# Fitting a helical minibinder to an ArsR family regulator

This site poses a problem of mixed chemistry: aromatic and aliphatic side chains lie among acids and arginines, so a binder has to cover greasy surface while accommodating the charges around it. The target is an ArsR family transcriptional regulator from Planctomycetota, and the 82-residue binder meets it with two helices. All structures and outcomes here are model predictions, and experiments might tell a different story.

Target sequence: MATQTKARPGSGKSGRAGSTKTQRSNSGNSETAIDEMFRAFSDRTRLRILNLLLRGEMCVGDLVSILEMSQPRVSQHLSCLRNSGLVVGRREGQWNHYSLAKPNSPFHRQLLKCLKLASAEMPESEQDEQRADALDHDGHCCS

Starting binder: MTWEEYFEFLVRKMFRTLFEVQENGTPEQQNEMRREAKKYFPKLLKIFEKAKTGDTEEETLKKFKKAEKELEEIRERIMSKR

Here is the predicted structure of the unmutated complex.
Amino acid sequence: MATQTKARPGSGKSGRAGSTKTQRSNSGNSETAIDEMFRAFSDRTRLRILNLLLRGEMCVGDLVSILEMSQPRVSQHLSCLRNSGLVVGRREGQWNHYSLAKPNSPFHRQLLKCLKLASAEMPESEQDEQRADALDHDGHCCS
Amino acid sequence: MTWEEYFEFLVRKMFRTLFEVQENGTPEQQNEMRREAKKYFPKLLKIFEKAKTGDTEEETLKKFKKAEKELEEIRERIMSKR
């Protein structure tokens, strides 16, 4: 459906006089979605989780072990990340697994590109990688 | 330093500042820094996007130098509060 009717193109706030196609811009959430995503992204613990998920899908048990935090706290952070659109969850048996969501906007894509830059400023990043490597060798909680 | 490297440097510096305030600041300072970073990061992205689509390297570097000064001023203002 390309063309319509457009919509005019416009950009006035009350009138409207322009072209284009509307409207992937589910605008109602452009600024709100950016605010929610940045807020979820800009937390030290949630950045540790996102950085670990660059390695691939991980279950909650592995994340709990690596972060050395209680499962309720890790789950709360994962819920925040999921609600913001940064991660997706998958249940398999009794375990929840999480992975990075595919980017759904230019802002989301740029945040993901900046993830390694942000994690370079966190002293925990090296220890998190070492613990993840140890689980790869010694066995994951969900296997 | 290329303008792409300068962008990456500023992104790192913004997060370093955010984490410094998270570690050393009061809850009020932390909230303020988070609000400032929320405005600052899209500004960096806008400069980056214009560099890819039209601005010269000289224009881009000048904008990044201004953005760096702004970040330093934000940090100084926030951390000077009691």
């Amino acid at each position: 459906m390309a063309t319509q009717t457009k919509a005019r193109p416009g950009s006035g706030k009350s009138g409207r006089a322009g072209s284009t196609k509307t409207q992937r811009s589910n605008s109602g959430n452009s600024e709100t979605a950016i605010d929610e995503m940045f807020r979820a992204f800009s937390d030290r613990t949630r950045l540790r989780i996102l950085n670990l998920l660059l390695r691939g899908e991980m279950c909650v048990g592995d994340l709990v072990s690596i972060l050395e935090m209680s499962q309720p706290r890790v789950s709360q952070h994962l819920s925040c990340l999921r609600n913001s659109g940064l991660v997706v969850g998958r249940r398999e048996g009794q375990w929840n697994h999480y992975s990075l969501a595919k980017p759904n906007s230019p802002f989301h894509r740029q945040l993901l590109k900046c993830l390694k830059l942000a994690s370079a400023e966190m002293p925990e990043s090296e220890q998190d990688e070492q613990r993840a490597d140890a689980l790869d060798h010694d066995g994951h909680c969900c296997s | 330093m290329t303008w792409e490297e300068y962008f990456e440097f500023l992104v790192r510096k913004m997060f370093r500042t955010l984490f410094e305030v998270q570690e050393n600041g009061t809850p009020e300072q932390q909230n303020e820094m988070r609000r400032e970073a929320k405005k600052y990061f899209p500004k960096l992205l806008k400069i980056f996007e214009k560099a890819k689509t039209g601005d010269t390297e000289e224009e881009t570097l000048k904008k990044f130098k201004k953005a760096e000064k702004e970040l330093e001023e934000i940090r100084e203002r926030i951390m000077s509060k009691r």

Every edit is to the binder, and each variant is built on and compared with the incumbent, the best design so far.

## Variant 1: position 35

The edit is arginine 35 to aspartate, at a helix 2 position with no persistent target contact. Predicted binding is essentially unchanged, and the incumbent stays. Asp35 finds no partner either, which probably explains why the charge reversal is tolerated.

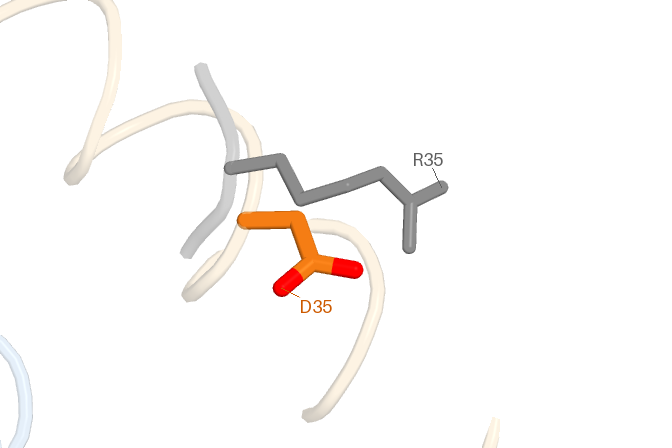
Arginine 35 to aspartate, with the old side chain gray and the new one orange; target residues, blue in close-ups, are too distant to appear. Throughout, dashed lines are the polar contacts of just the one model drawn; the text counts only contacts that most of the models share.

## Variant 2: positions 15, 16 and 45

This variant combines phenylalanine 15 to leucine, arginine 16 to lysine and leucine 45 to glutamine. In helix 1, Phe15 touches target Phe41, Leu47 and Ala118, and Arg16 pairs with target Glu121. In helix 2, Leu45 meets target Phe107 and Gln110.

The calculation strongly disfavors the combination. The binder shifts: Leu15 keeps only target Phe41, Lys16 loses the salt bridge, and polar Gln45 lies against target Ile34, Phe38 and Phe107. Any of these could contribute.

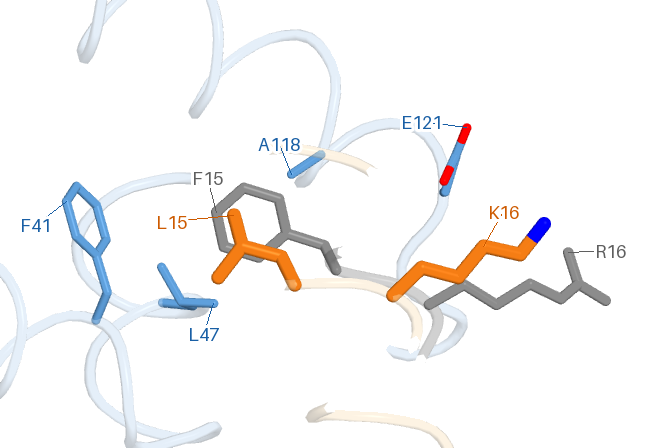
Phenylalanine 15 to leucine and arginine 16 to lysine, beside target Phe41, Leu47, Ala118 and Glu121.

## Variant 3: positions 11, 19 and 41

The edits are valine 11 to tryptophan, phenylalanine 19 to tyrosine and phenylalanine 41 to tryptophan. Val11 rests on target Cys114 and Leu117; Phe19 on target Arg44, Leu47, Glu121 and Met122; and binder Phe41 on target Phe38, Phe107, Leu111 and Cys114.

Together they are predicted to impair binding severely. No reliable placement emerges, so crowding by the larger side chains is only a guess.

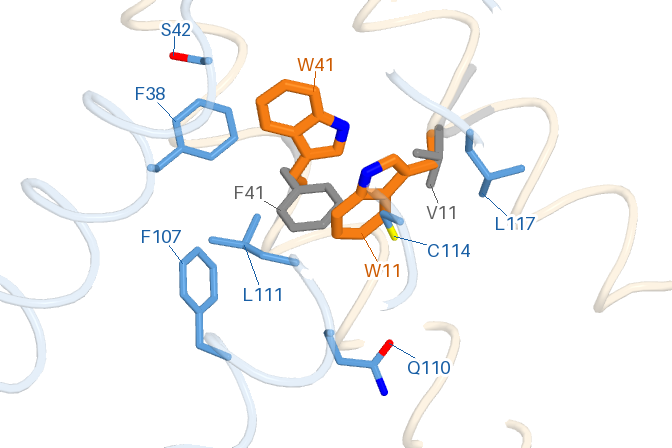
Valine 11 and phenylalanine 41 to tryptophan, superimposed near target Phe38, Phe107, Cys114 and Leu117.

## Variant 4: positions 18, 19 and 42

Here the edits are leucine 18 to phenylalanine, phenylalanine 19 to leucine and proline 42 to threonine. Leu18 touches target Ser42, Phe19 occupies the patch around target Met122, and Pro42 grazes target Phe107.

The set is expected to help and becomes the incumbent. Phe18 and Thr42 keep their predecessors' partners, while binder Leu19 and Phe15 no longer reach target Leu47. Binder Arg34 gains contact with target Arg39 and hydrogen bonds to target Ser42. Those bonds, or relieving helix 2 of a proline, may explain the gain, but no edit is isolated.

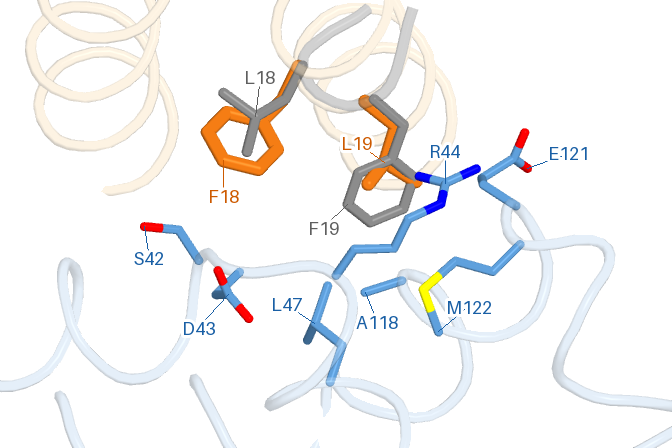
Leucine 18 to phenylalanine and phenylalanine 19 to leucine, near target Ser42, Arg44, Leu47 and Met122.

## Variant 5: position 15

Phenylalanine 15 to lysine replaces the ring lying against target Phe41 and Ala118. A large loss of binding is predicted, and the model cannot settle on a complex. The likely cost is putting a charge into a nonpolar patch while removing its aromatic partner.

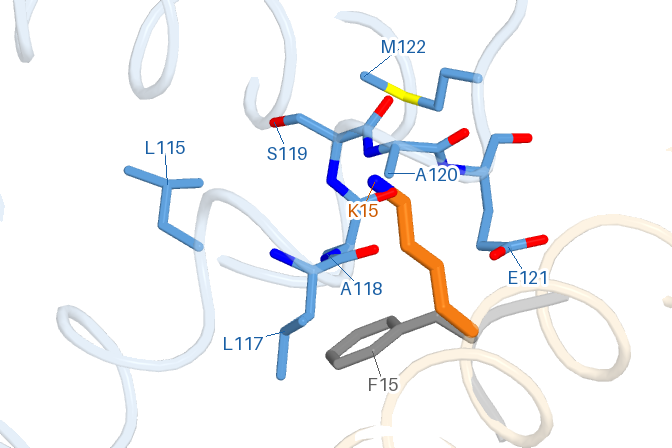
Phenylalanine 15 to lysine, superimposed near target Leu117, Ala118, Glu121 and Met122.

## Variant 6: position 23

Glutamate 23 to alanine changes the helix 1 residue that forms a salt bridge with target Arg44. This is expected to hurt badly. Ala23 has no lasting partner, and binder Arg34 loses its hydrogen bonds to target Ser42. The charge pair may hold this edge of the interface in position.

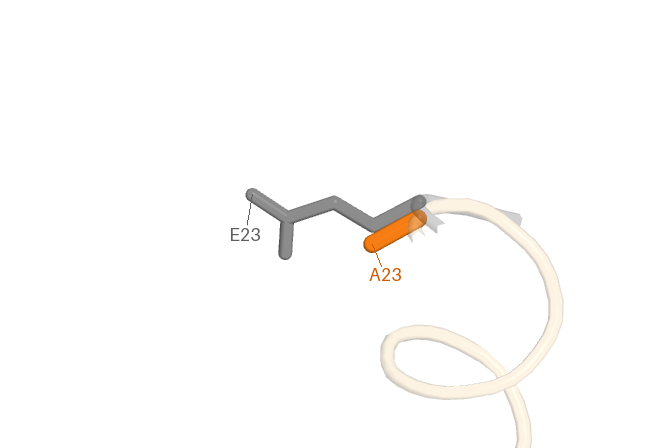
Glutamate 23 to alanine, superimposed, with no target residue near enough to draw.

## Variant 7: position 37

The edit is alanine 37 to glycine, in helix 2, where the methyl group sits against target Phe38. It is disfavored by the calculation. Gly37 only brushes the ring, and binder Arg34 again loses its bonds to target Ser42. Lost packing and glycine's low helix propensity are both plausible causes.

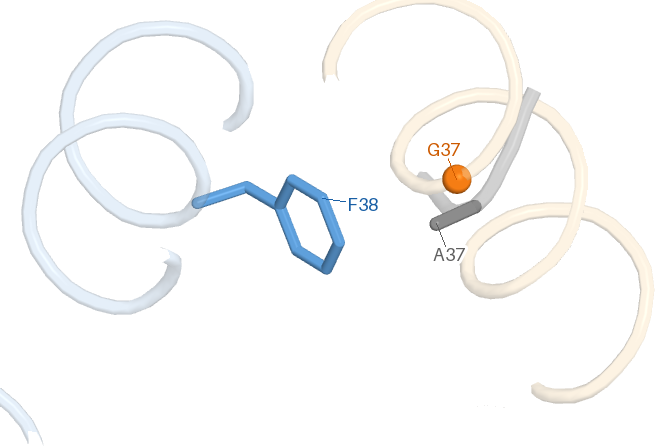
Alanine 37 to glycine, beside target Phe38.

## Variant 8: positions 12, 38 and 41

This variant carries arginine 12 to isoleucine, lysine 38 to tyrosine and phenylalanine 41 to methionine. Arg12 lies along target Leu117 and pairs with target Glu121. Lys38 pairs with target Glu31 and touches target Ile34, Asp35 and Phe38, while binder Phe41 sits in the neighboring hydrophobic cluster.

Predicted binding is greatly impaired, with no dependable arrangement to inspect. Removing salt bridges and an aromatic contact at once may be too much.

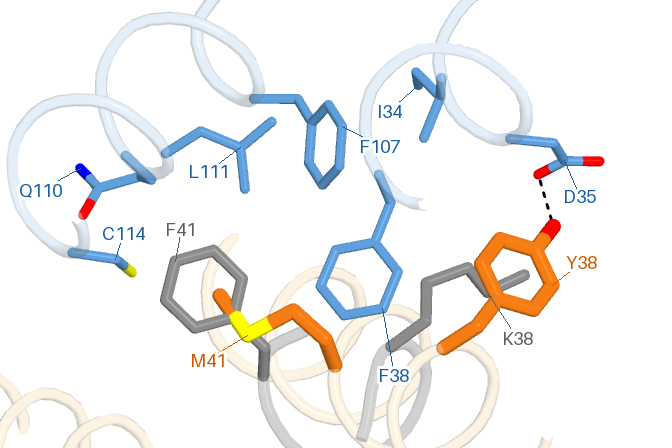
Phenylalanine 41 to methionine and lysine 38 to tyrosine, near target Ile34, Asp35, Phe38 and Phe107.

## Variant 9: positions 23, 42 and 45

The edits are glutamate 23 to tyrosine, threonine 42 to alanine and leucine 45 to phenylalanine. Glu23 pairs with target Arg44, Thr42 skims target Phe107, and Leu45 contacts target Phe107 and Gln110.

The trio is heavily disfavored by the calculation. The binder repositions, with Phe45 leaving target Phe107 for Gln110 and Lys113. Tyr23 lies against target Arg44 and hydrogen bonds to target Glu124, but these contacts apparently cannot offset the losses, which include the salt bridge.

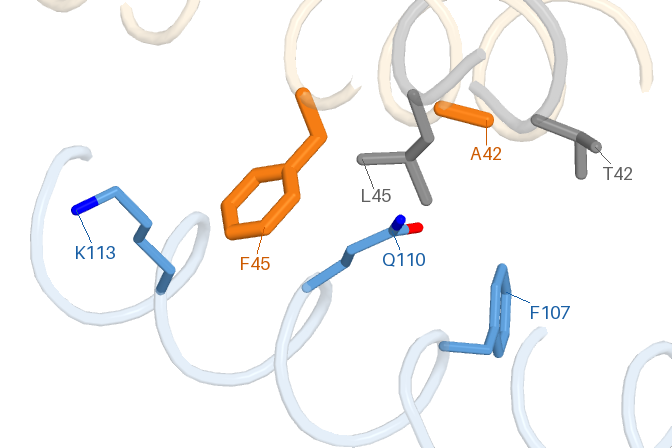
Leucine 45 to phenylalanine and threonine 42 to alanine, near target Phe107, Gln110 and Lys113.

## Variant 10: position 49

Glutamate 49 to leucine alters a helix 2 residue that just reaches target Gln110. It is predicted to impair binding sharply. Leu49 gains target Phe107, but binder Phe41 loses that ring and binder Arg34 loses its bonds to target Ser42. The new contact may disturb better ones, though the size of the penalty is hard to explain.

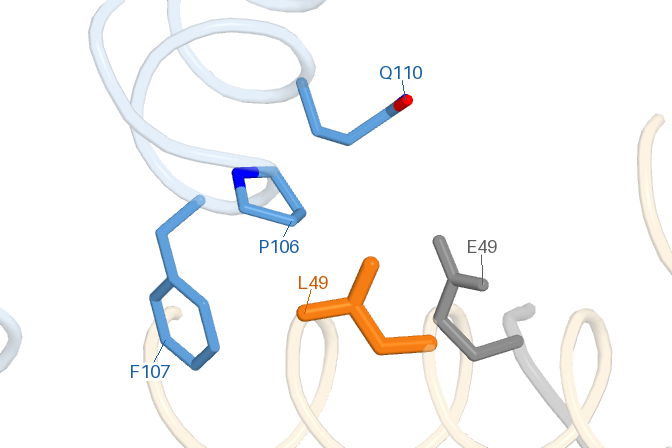
Glutamate 49 to leucine, near target Pro106, Phe107 and Gln110.

## Variant 11: position 41

Phenylalanine 41 to isoleucine changes the binder residue spanning target Phe38, Phe107, Leu111 and Cys114. The calculation disfavors it. Ile41 keeps both rings and adds target Ile34 but loses Leu111 and Cys114, suggesting that a short, branched side chain cannot reach across this cluster.

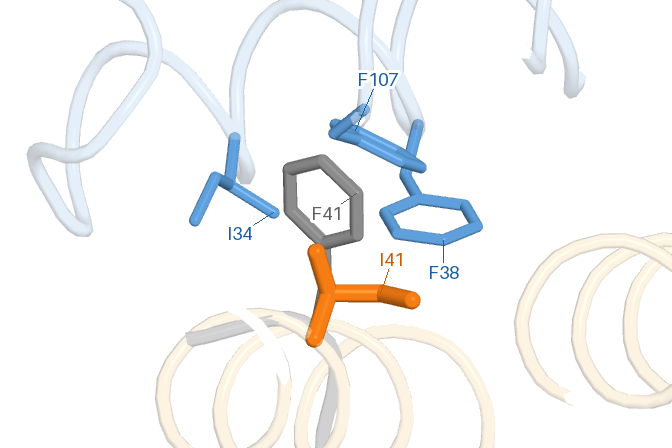
Phenylalanine 41 to isoleucine, superimposed beside target Ile34, Phe38 and Phe107.

## Variant 12: positions 12, 19 and 37

The edits are arginine 12 to tryptophan, leucine 19 to glutamate and alanine 37 to methionine. Arg12 contacts target Leu117 and Glu121, Leu19 touches target Arg44, Glu121 and Met122, and Ala37 abuts target Phe38.

They are expected to hurt considerably, and the binder's placement becomes uncertain. Repulsion between Glu19 and target Glu121, the missing salt bridge and crowding at position 37 are all candidates.

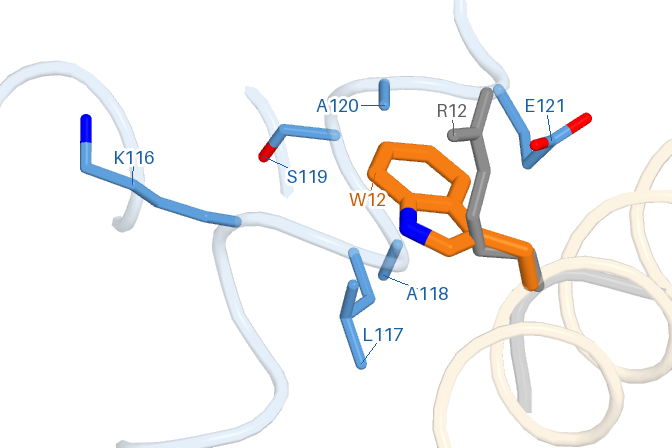
Arginine 12 to tryptophan, superimposed near target Lys116, Leu117 and Glu121.

## Variant 13: position 18

Phenylalanine 18 to isoleucine changes a helix 1 residue resting on target Ser42. It is predicted to improve binding greatly and joins the incumbent.

Ile18 keeps target Ser42 and adds target Phe38, which binder Met14 now also reaches. Binder Gln22 gains hydrogen bonds to target Asp43 and the backbone of target Arg44. Binder Phe7 loses target Cys114, and binder Arg34 holds target Ser42 only by its backbone. The compact side chain probably lets helix 1 seat more closely against this loop.

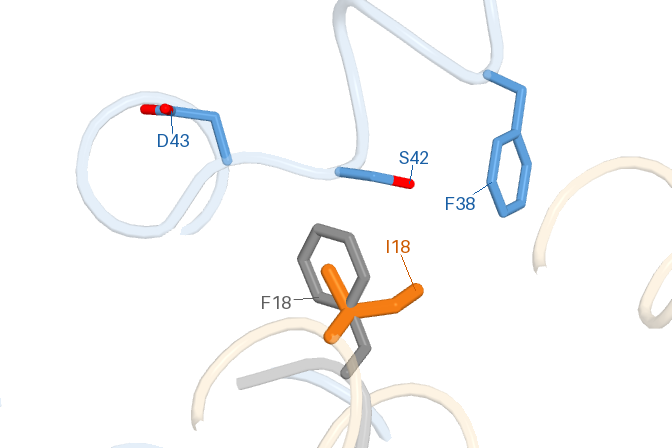
Phenylalanine 18 to isoleucine, beside target Phe38, Ser42 and Asp43.

## Variant 14: positions 8, 15 and 23

This variant brings glutamate 8 to aspartate, phenylalanine 15 to tyrosine and glutamate 23 to isoleucine. Glu8 lies on target Leu117, Phe15 on target Phe41 and Ala118, and Glu23 pairs with target Arg44.

The calculation disfavors it by a wide margin. Asp8 pairs with target Lys113 and Tyr15 adds target Leu47 and Cys114, but Ile23 touches target Arg44 without a complementary charge. That loss fits variant 6, although burying the tyrosine hydroxyl could also cost.

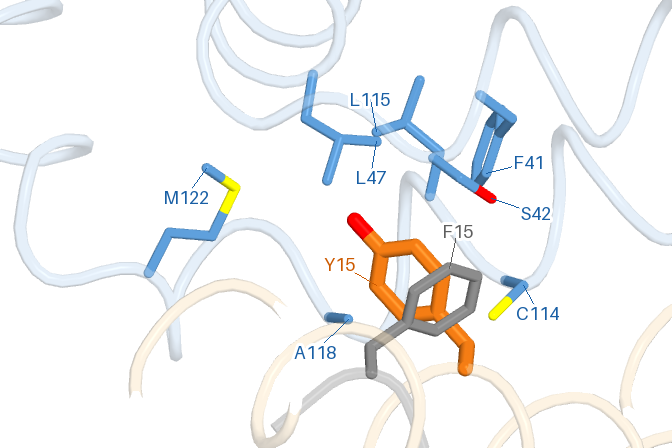
Phenylalanine 15 to tyrosine, among target Phe41, Leu47, Cys114 and Ala118.

## Variant 15: position 19

Leucine 19 to phenylalanine restores the starting residue where leucine touches target Arg44, Glu121 and Met122. The predicted effect is about neutral, so Leu19 stays. Binder Phe19 and Phe15 regain target Leu47, while binder Met14 loses target Phe38 and binder Leu45 loses target Phe107. The gains and losses seem to cancel.

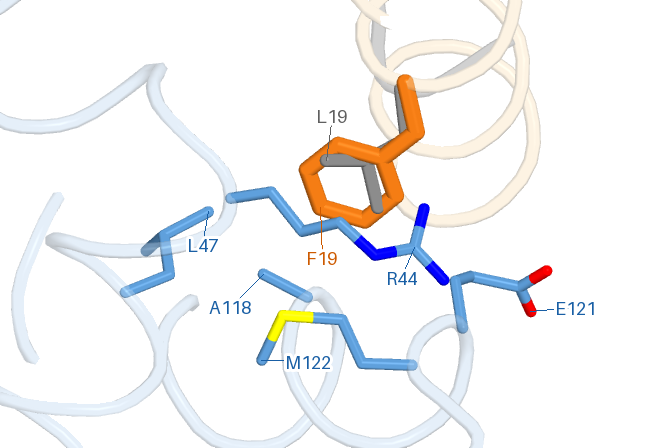
Leucine 19 to phenylalanine, near target Arg44, Leu47, Glu121 and Met122.

## Variant 16: positions 34, 37 and 45

The edits are arginine 34 to lysine, alanine 37 to leucine and leucine 45 to isoleucine. Arg34 touches target Arg39, bonds to the target's Ser42 backbone and pairs with target Asp43, despite the like charge of target Arg46 nearby. Ala37 meets target Phe38, and Leu45 meets target Phe107 and Gln110.

A steep drop in binding is predicted. The binder moves, Lys34 loses the polar network, and Ile45 trades target Gln110 for Ile34. Leu37 still contacts target Phe38 and might wedge the helix away.

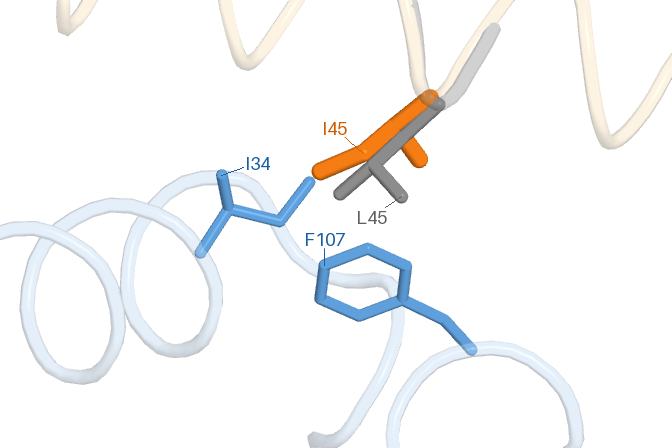
Leucine 45 to isoleucine, superimposed beside target Ile34 and Phe107.

## Variant 17: positions 19, 23 and 38

This variant combines leucine 19 to tyrosine, glutamate 23 to leucine and lysine 38 to arginine. Leu19 contacts target Arg44, Glu121 and Met122, Glu23 pairs with target Arg44, and Lys38 with target Glu31 and Asp35.

The set is expected to hurt. Arg38 keeps its salt bridges and adds target Phe107, whereas Tyr19 and Leu23 merely graze target Glu121 and Arg44, respectively. The helix 1 edits therefore look the likelier cause.

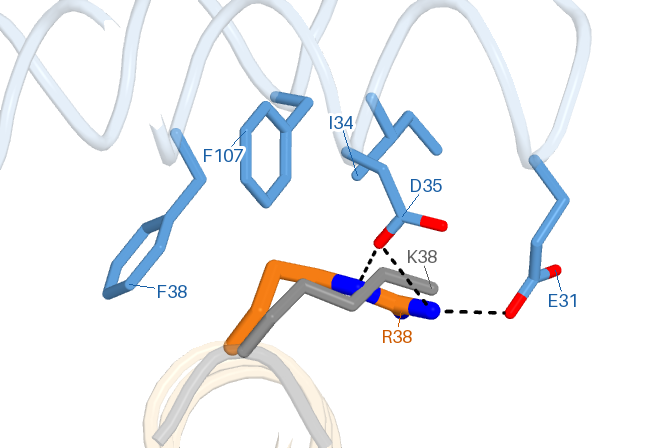
Lysine 38 to arginine, near target Glu31, Ile34, Asp35, Phe38 and Phe107.

## The resulting design

The best design is variant 13, which differs from the start by Ile18, Leu19 and Thr42. It is predicted to bind far better, with a confidently modelled interface.

Final binder: MTWEEYFEFLVRKMFRTILEVQENGTPEQQNEMRREAKKYFTKLLKIFEKAKTGDTEEETLKKFKKAEKELEEIRERIMSKR

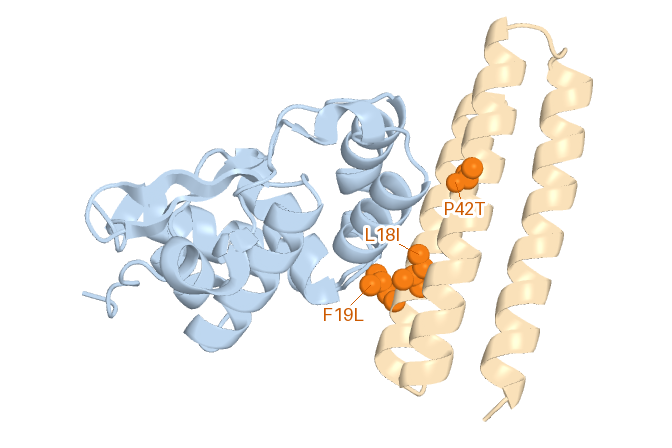
The final complex, with the target pale blue, the binder pale orange and side chains that differ from the start as orange spheres.

## What this target wants

The predictions favor a closely fitted hydrophobic center. Binder Phe15 covers target Phe41 and Ala118, and binder Phe41 reaches from target Phe38 to Cys114, with Val11 and Leu45 alongside. Around target Phe38, they favor isoleucine over phenylalanine at binder position 18 and alanine over glycine at 37. Position 19 accepts leucine or phenylalanine.

At the rim, the predictions favor complementary charge, most clearly binder Glu23 against target Arg44. The modelled interface also pairs binder Arg12 and Arg16 with target Glu121, binder Arg34 with target Asp43, and binder Lys38 with target Glu31 and Asp35, though those binder residues are edited only in combinations. Binder Gln22 adds hydrogen bonds to the target's loop.

The calculations argue against lysine at 15, isoleucine at 41, leucine at 49 and removing the acid at 23. An added contact is no guarantee of a predicted gain, especially when established ones disappear with it.